Substitutions in a nanobody against an AraC-type domain

The target was an AraC-type arabinose-binding/dimerisation domain-containing protein from Cyanophyceae, possibly just one domain of it: MDSQIQFVDSHSLEPNPAVTAGRVIVSSQNLPWEGIYLEKGENEGFTPDDVTVTQHYFAVNTGPALEWEWKDGRTFKTHRYATGDIWVNPAGVPFSHRIQGHNQFLLLTLDPQKSSTSCPTNRC

The starting binder was a 116-residue nanobody: EVKLVESGGGLVQPGGSLRLSCAASGSISGFYMVGWYRQTPGKQRDLVADINNKGRIFYGDSVKGRFTISRDNTKNTVYLQMNSLKPEDTAVYYCYGNSTYNRSYWGQGTQVTVSS

Predicted structure:
């Protein structure tokens, strides 16, 4: 099962198919949802480099706690990512991660220009 | 699967240079990211440098301006040119890559010792 999430290189603004979140276990691709996509998956490492997603992007750790590096300003910093922790990236905002080894996740995307009704831009 | 093997480590005087090589047993053209970490005993691995499949490079602050990373997809090799070496650069240097299904691959490490 292939991911419906497309990572876009933030410099060229073109999709980069070498960047994937991982192997999809189950997804909402066959549900009649519009503007909302959900997938559960796993990977053996994830090193996105200055990429974006055109939707709002939420990542939840569904596996054991892990440490990952993410770019903060001009340097990578190590963070603890506990089970159930959520990482949020607004649509179009570039990000970089270095995650090494097996991890499990739940990813949610929300289309920023469709009916995300009842959710204020600075609060959910 | 792909194996990564480092070479070029050794003992060098402060201010000296070394060139590390990382040879892959398979093609690295499918690797999104390749690069180098280093580790001293009792510390976390420290990202030294990496280069993605579009040629974009990151250097850690402590090595920027002194180290140069490159990748040669036709030789399936990643290089780290280390100039102006300091005692604090003493570490085991690991080659790494991230490839198909976002798999992490690591070499066995090569020791670099900078000592007078």
């Amino acid at each position: 099962m292939d991911s419906q999430i497309q990572f876009v290189d933030s410099h060229s603004l073109e999709p980069n198919p070498a960047v994937t979140a991982g192997r999809v276990i189950v997804s909402s691709q066959n549900l009649p949802w519009e503007g909302i996509y959900l997938e559960k998956g796993e990977n053996e490492g994830f090193t996105p480099d200055d990429v974006t997603v055109t939707q709002h992007y939420f990542a939840v750790n569904t596996g054991p706690a892990l440490e990952w590096e993410w770019k903060d300003g001009r340097t990578f910093k190590t963070h603890r990512y506990a089970t159930g922790d959520i990482w949020v990236n607004p649509a179009g905002v570039p990000f970089s991660h270095r995650i090494q080894g097996h991890n499990q996740f739940l990813l949610l995307t929300l289309d920023p220009q469709k009916s995300s009704t009842s959710c204020p831009t600075n609060r959910c | 699967e792909v194996k990564l093997v480092e070479s070029g480590g050794g003992l060098v005087q402060p201010g000296g240079s070394l060139r590390l090589s990382c040879a892959a047993s398979g093609s690295i053209s499918g690797f999104y990211m390749v690069g180098w970490y280093r580790q001293t005993p009792g510390k976390q691995r420290d990202l030294v440098a990496d280069i993605n499949n579009k040629g974009r490079i990151f250097y850690g602050d402590s090595v920027k301006g002194r180290f140069t990373i490159s990748r040669d997809n036709t030789k399936n090799t990643v290089y780290l040119q280390m100039n102006s070496l300091k005692p604090e650069d003493t570490a085991v240097y690991y080659c790494y890559g991230n490839s198909t299904y976002n798999r992490s691959y690591w070499g066995q490490g090569t020791q670099v010792t900078v000592s007078s």

The site combined target loops, including Ala18 to Gly22 and Glu44 to Val51, with strand residues such as Glu69, Phe76, Arg98 and Gln100. Numbering runs sequentially along each chain, not by an antibody scheme. All structures and binding effects here were computed, not measured. Each variant was made from the best design so far, called the working design, and compared with it.

The first variant changed Arg56 to Tyr in the binder's CDR2 loop, and the predicted verdict was reduced binding. Neither it nor the starting nanobody could be placed reliably on the target, so no contacts explain the difference.

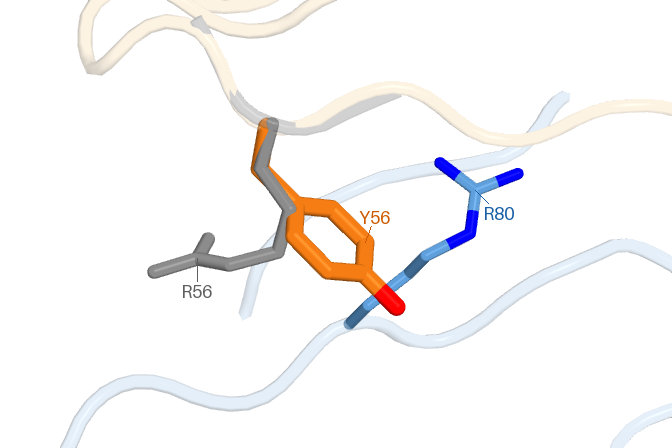
Arg56 to Tyr near target Arg80, with the earlier binder laid onto the variant's pose, the old side chain gray, the new one orange and the target blue. The close-ups each come from a single predicted structure, whose polar contacts are dashed; the text follows the consensus of the predictions, so the two can differ.

Asn53 to Asp in CDR2, together with Thr100 to Val in CDR3, yielded a binder predicted to grip far more firmly. It now had a defined pose, with Val100 resting against target Ala18 and Asp53 grazing target Asn16 and Ala18. Replacing threonine's hydroxyl with a methyl plausibly suited the nonpolar alanine, but neither substitution was tested alone. Both entered the working design.

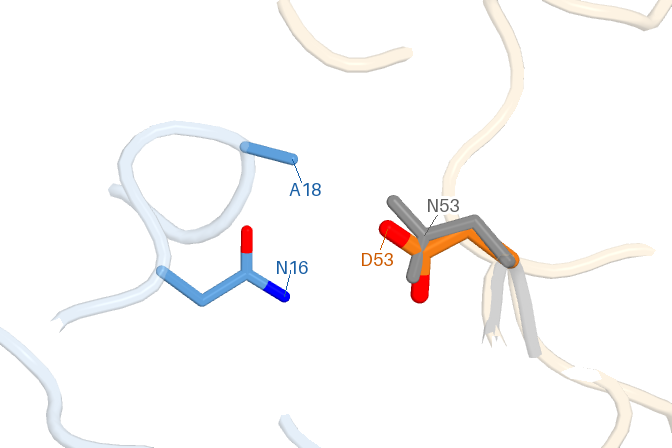
Asn53 to Asp, with target Asn16 and Ala18.

In silico, the affinity of the Arg56 to Asn variant declined steeply. The arginine had formed salt bridges with target Asp9 and Asp49 and lain against His11, whereas the variant had no dependable pose. A short, neutral amide probably could not stand in for a long cation reaching two carboxylates.

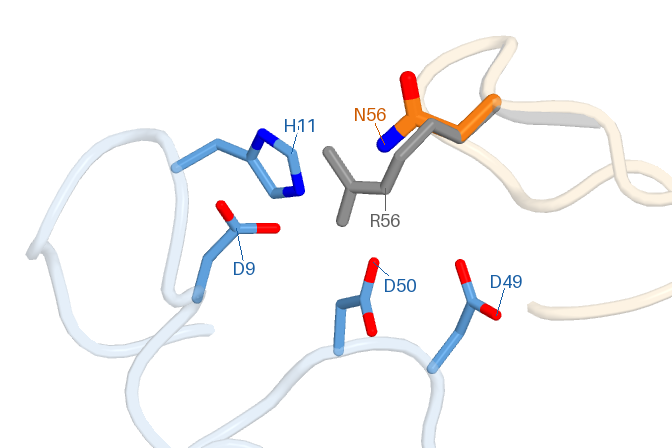
Arg56 to Asn, laid onto the working design's pose, with target Asp9, His11 and Asp49.

Introduced into CDR3, Asn98 to Gln severely compromised predicted affinity. Glutamine kept the hydrogen bonds to target Gly45 and Thr47, though its packing moved from Thr47 to Phe46. Elsewhere, binder Tyr32 lost its packing against target Asp49, and binder Tyr37 and Asn102 lost hydrogen bonds to target Glu69 and Gly22, respectively. One extra methylene may have nudged the wider interface out of register.

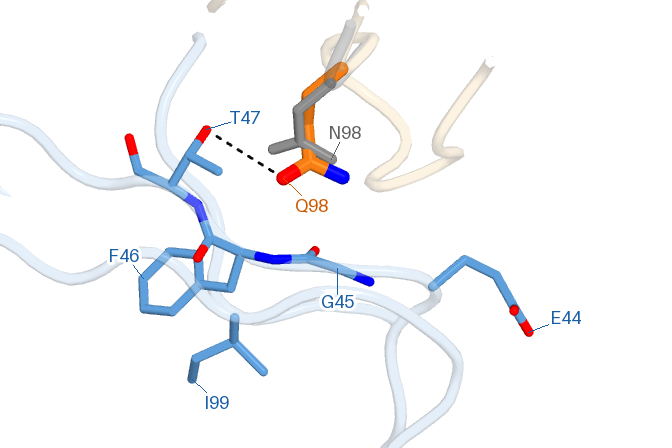
Asn98 to Gln, with target Gly45, Phe46 and Thr47.

Modelled binding with Gly30 to Asp, in CDR1, worsened greatly. The nanobody adopted a different pose, yet neither residue made steady contact with the target, so the contacts leave the cause open.

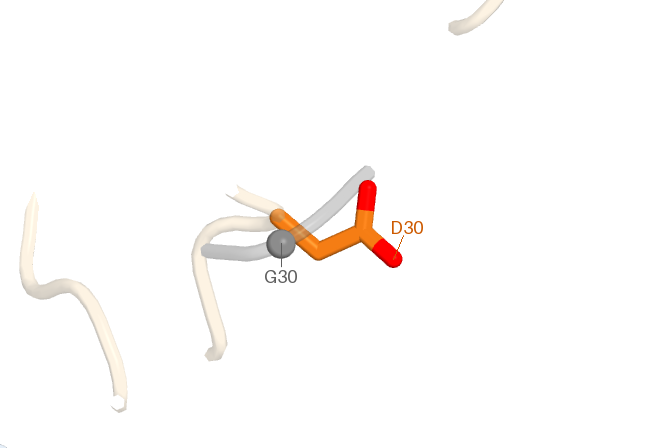
Gly30 to Asp, with the earlier binder laid onto the variant's pose and no target residue near enough to draw.

For Tyr96 to Phe in CDR3, the computed verdict was much weaker binding. Tyrosine had leaned on target Gln100, and without its hydroxyl no reliable pose emerged. That polar group may suit the neighbouring amide, although no hydrogen bond was seen to support the idea.

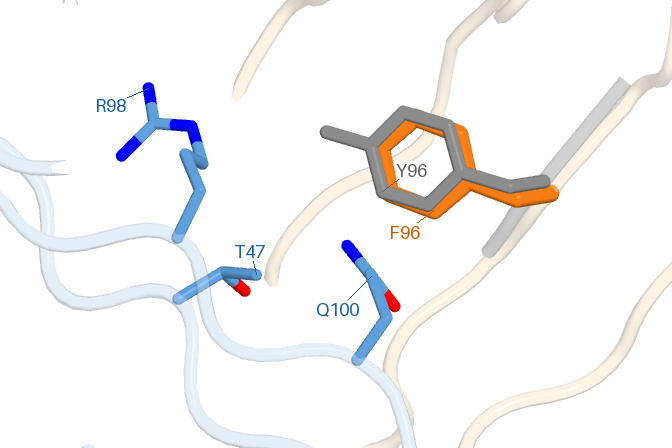
Tyr96 to Phe, with target Thr47, Arg98 and Gln100.

Met33 to Leu in CDR1 and Asn102 to Thr in CDR3 produced a binder expected to hold far less firmly. Methionine had packed against target Thr47, Asp49 and Arg98, while Asn102 had hydrogen-bonded to the target backbone at Thr20, Gly22, Glu44 and Gly45. In the altered pose, Leu33 only brushed target Ala65 and Leu66, and Thr102 scarcely reached target Glu44. Either branched replacement could have spoiled the fit.

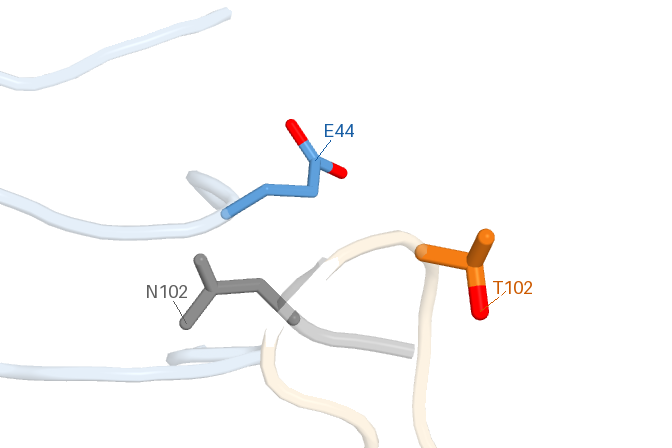
Asn102 to Thr near target Glu44, with the earlier binder laid onto the variant's pose.

The computed affinity of the Asp53 to Glu variant improved over the working design. Where aspartate had merely skimmed target Asn16 and Ala18, glutamate made a hydrogen bond to Asn16. The charge was unchanged, so the gain likely came from reach. Glu53 was carried forward.

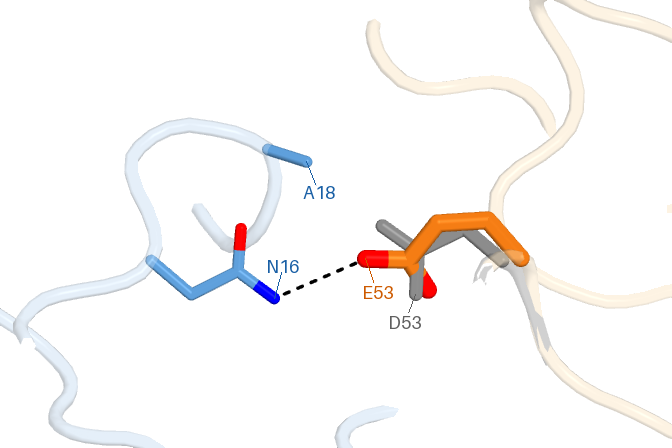
Asp53 to Glu, with target Asn16 and Ala18.

Placed in the binder, Val100 to Ile gave a much lower predicted affinity. Valine had sat against target Ala18, but isoleucine made only glancing contact with Ala18 and Thr20. The larger side chain apparently could not settle into the same spot.

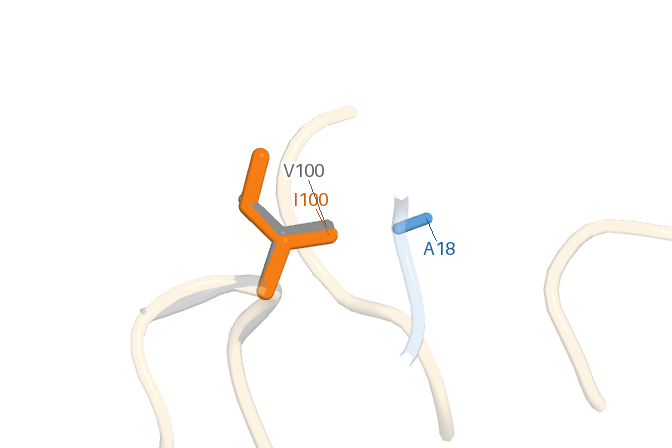
Val100 to Ile, with target Ala18.

With Lys54 to Gln and Phe58 to Tyr, both in CDR2, predicted binding worsened sharply. Lysine had packed against target Asp9, and phenylalanine against target Lys71 and Phe76. The pose changed, leaving Gln54 without a steady partner and Tyr58 against target Arg80. Losing a positive charge beside an aspartate may have mattered, but this variant alone could not separate the two substitutions.

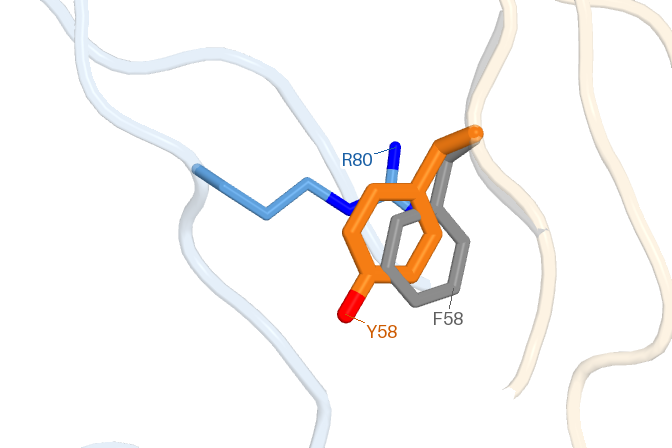
Phe58 to Tyr near target Arg80, with the earlier binder laid onto the variant's pose.

The modelled verdict on Arg56 to His was greatly reduced binding. Histidine still touched target His11, but both salt bridges were gone, as was a hydrogen bond to the backbone of target Asp49. As with asparagine, a shorter and mostly neutral side chain seemed a poor match for this acidic patch.

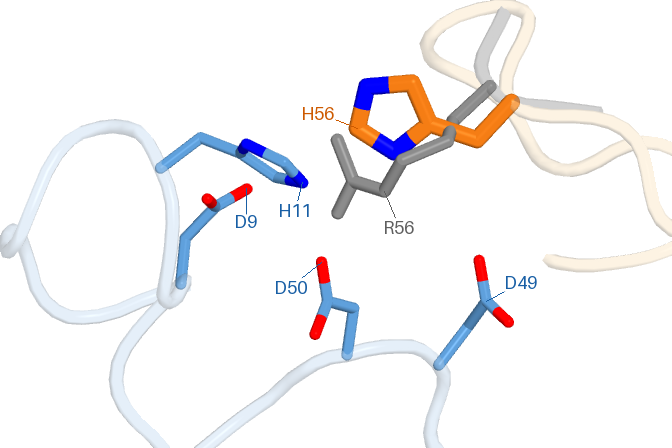
Arg56 to His, with target Asp9, His11 and Asp49.

Gly30 to Ser with Glu53 to Tyr yielded a far looser predicted grip. Gly30 had had no steady partner, Glu53 had bonded to target Asn16, and the variant found no settled pose. The bulky ring, the loss of glycine's backbone freedom, or both could have been responsible.

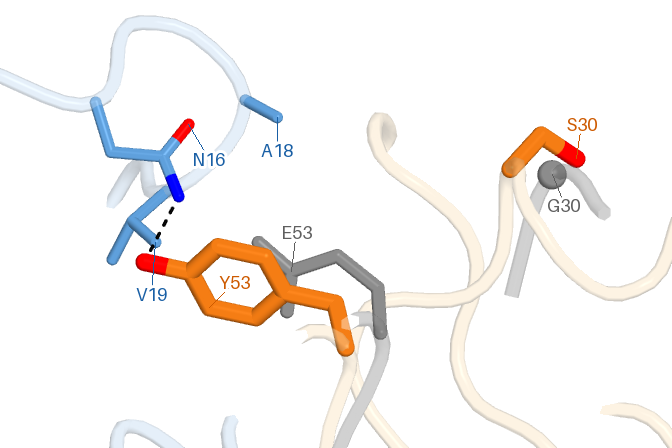
Glu53 to Tyr and Gly30 to Ser, with target Asn16, Ala18 and Val19.

In silico, affinity rose with Phe58 to Tyr on its own. The ring kept its contacts with target Lys71 and Phe76, added Thr75, and gained a hydrogen bond to the Phe76 backbone, presumably through the new hydroxyl. Binder Met33 and Arg45 picked up packing against target Arg98 and Gln100, respectively, while binder Asn98 lost its bond to the backbone of target Thr47. Tyr58 joined the working design. Its earlier paired loss therefore pointed to Lys54 to Gln, acting alone or in combination.

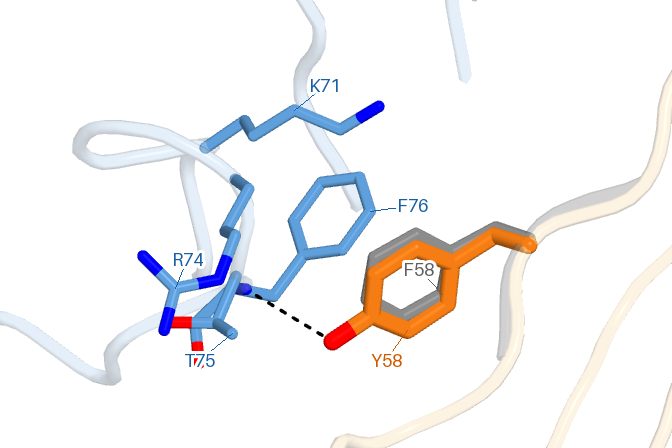
Phe58 to Tyr, with target Lys71, Thr75 and Phe76.

Introduced together into CDR2, Asp50 to Gly and Tyr58 to Leu badly compromised computed affinity. Binder Asp50 had formed a salt bridge with target Arg98, which glycine cannot make, and leucine lacked the ring and hydroxyl that had engaged target Phe76. No reliable pose remained, and the share due to each change was unclear.

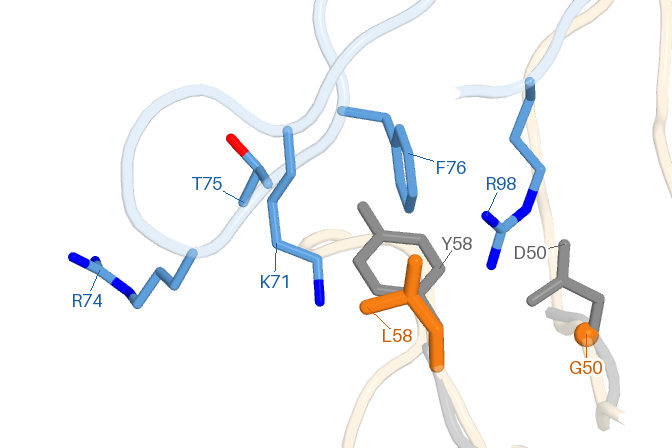
Tyr58 to Leu and Asp50 to Gly, laid onto the working design's pose, with target Lys71, Phe76 and Arg98.

Predicted binding with Asn98 to Glu fell steeply. Asparagine had hydrogen-bonded to target Gly45 and Thr47, while the variant could not be placed with confidence. Glutamate shares glutamine's extra length, lacks an amide donor and would bring negative charge near target Glu44, any of which might have hurt.

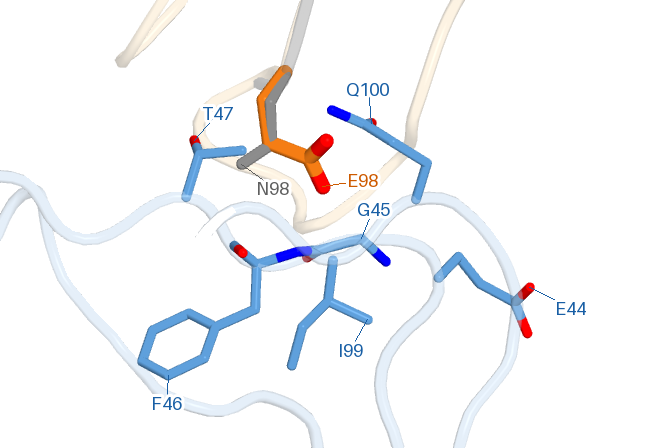
Asn98 to Glu, laid onto the working design's pose, with target Glu44, Gly45 and Thr47.

For Tyr58 to Glu with Asn102 to Leu, the verdict was a large drop in expected binding. The pair removed the aromatic ring beside target Phe76 and the amide nestled among target Thr20, Gly22 and Gly45, and no clear pose survived. Either loss might have been enough.

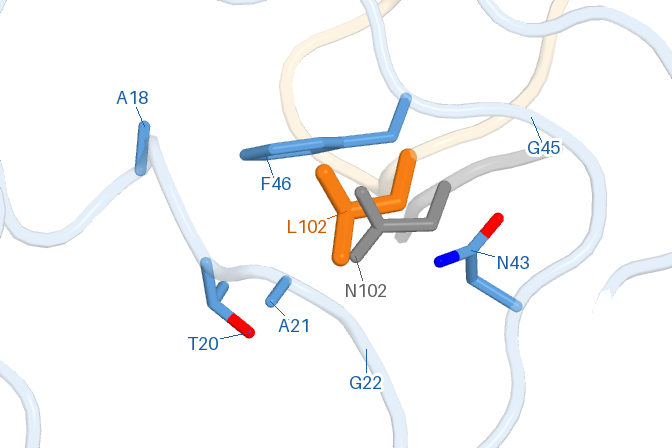
Asn102 to Leu, with target Thr20, Gly22, Asn43 and Gly45.

The best design overall carried Asn53 to Glu, Phe58 to Tyr and Thr100 to Val. It had a confidently modelled interface and was predicted to bind far better than the starting nanobody.

Its sequence was: EVKLVESGGGLVQPGGSLRLSCAASGSISGFYMVGWYRQTPGKQRDLVADINEKGRIYYGDSVKGRFTISRDNTKNTVYLQMNSLKPEDTAVYYCYGNSVYNRSYWGQGTQVTVSS

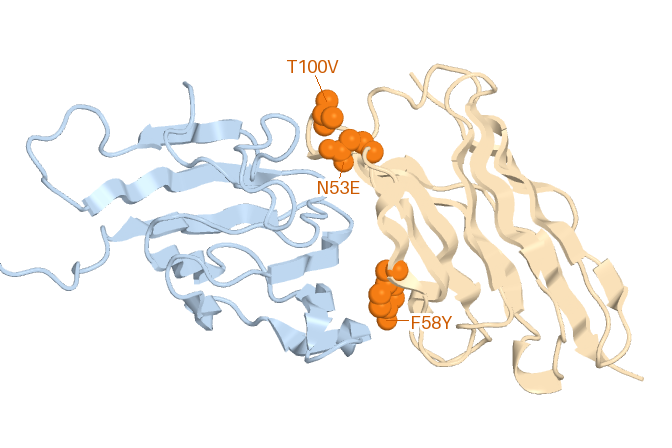
The final complex, with the target pale blue, the binder pale orange, and Glu53, Tyr58 and Val100 as orange spheres.

Against this target, the predictions favored a CDR2 with matched charges and enough reach: Arg56 for target Asp9 and Asp49, Glu53 for target Asn16, and Tyr58 for both packing and a backbone hydrogen bond at target Phe76. In CDR3 they favored the short amide of Asn98 at target Gly45 and Thr47, compact Val100 against target Ala18, and Tyr96 against target Gln100. Binder Met33, Asp50, Lys54 and the extensively hydrogen-bonded Asn102 also looked worth keeping, though each was changed only as part of a pair.

The predictions argued against giving up the binder's arginine at 56, enlarging the side chains at 98 or 100, removing the hydroxyl at 96, or replacing Gly30. Size had to be judged site by site, since one extra carbon helped predicted binding at position 53 and cost a great deal at 98 and 100.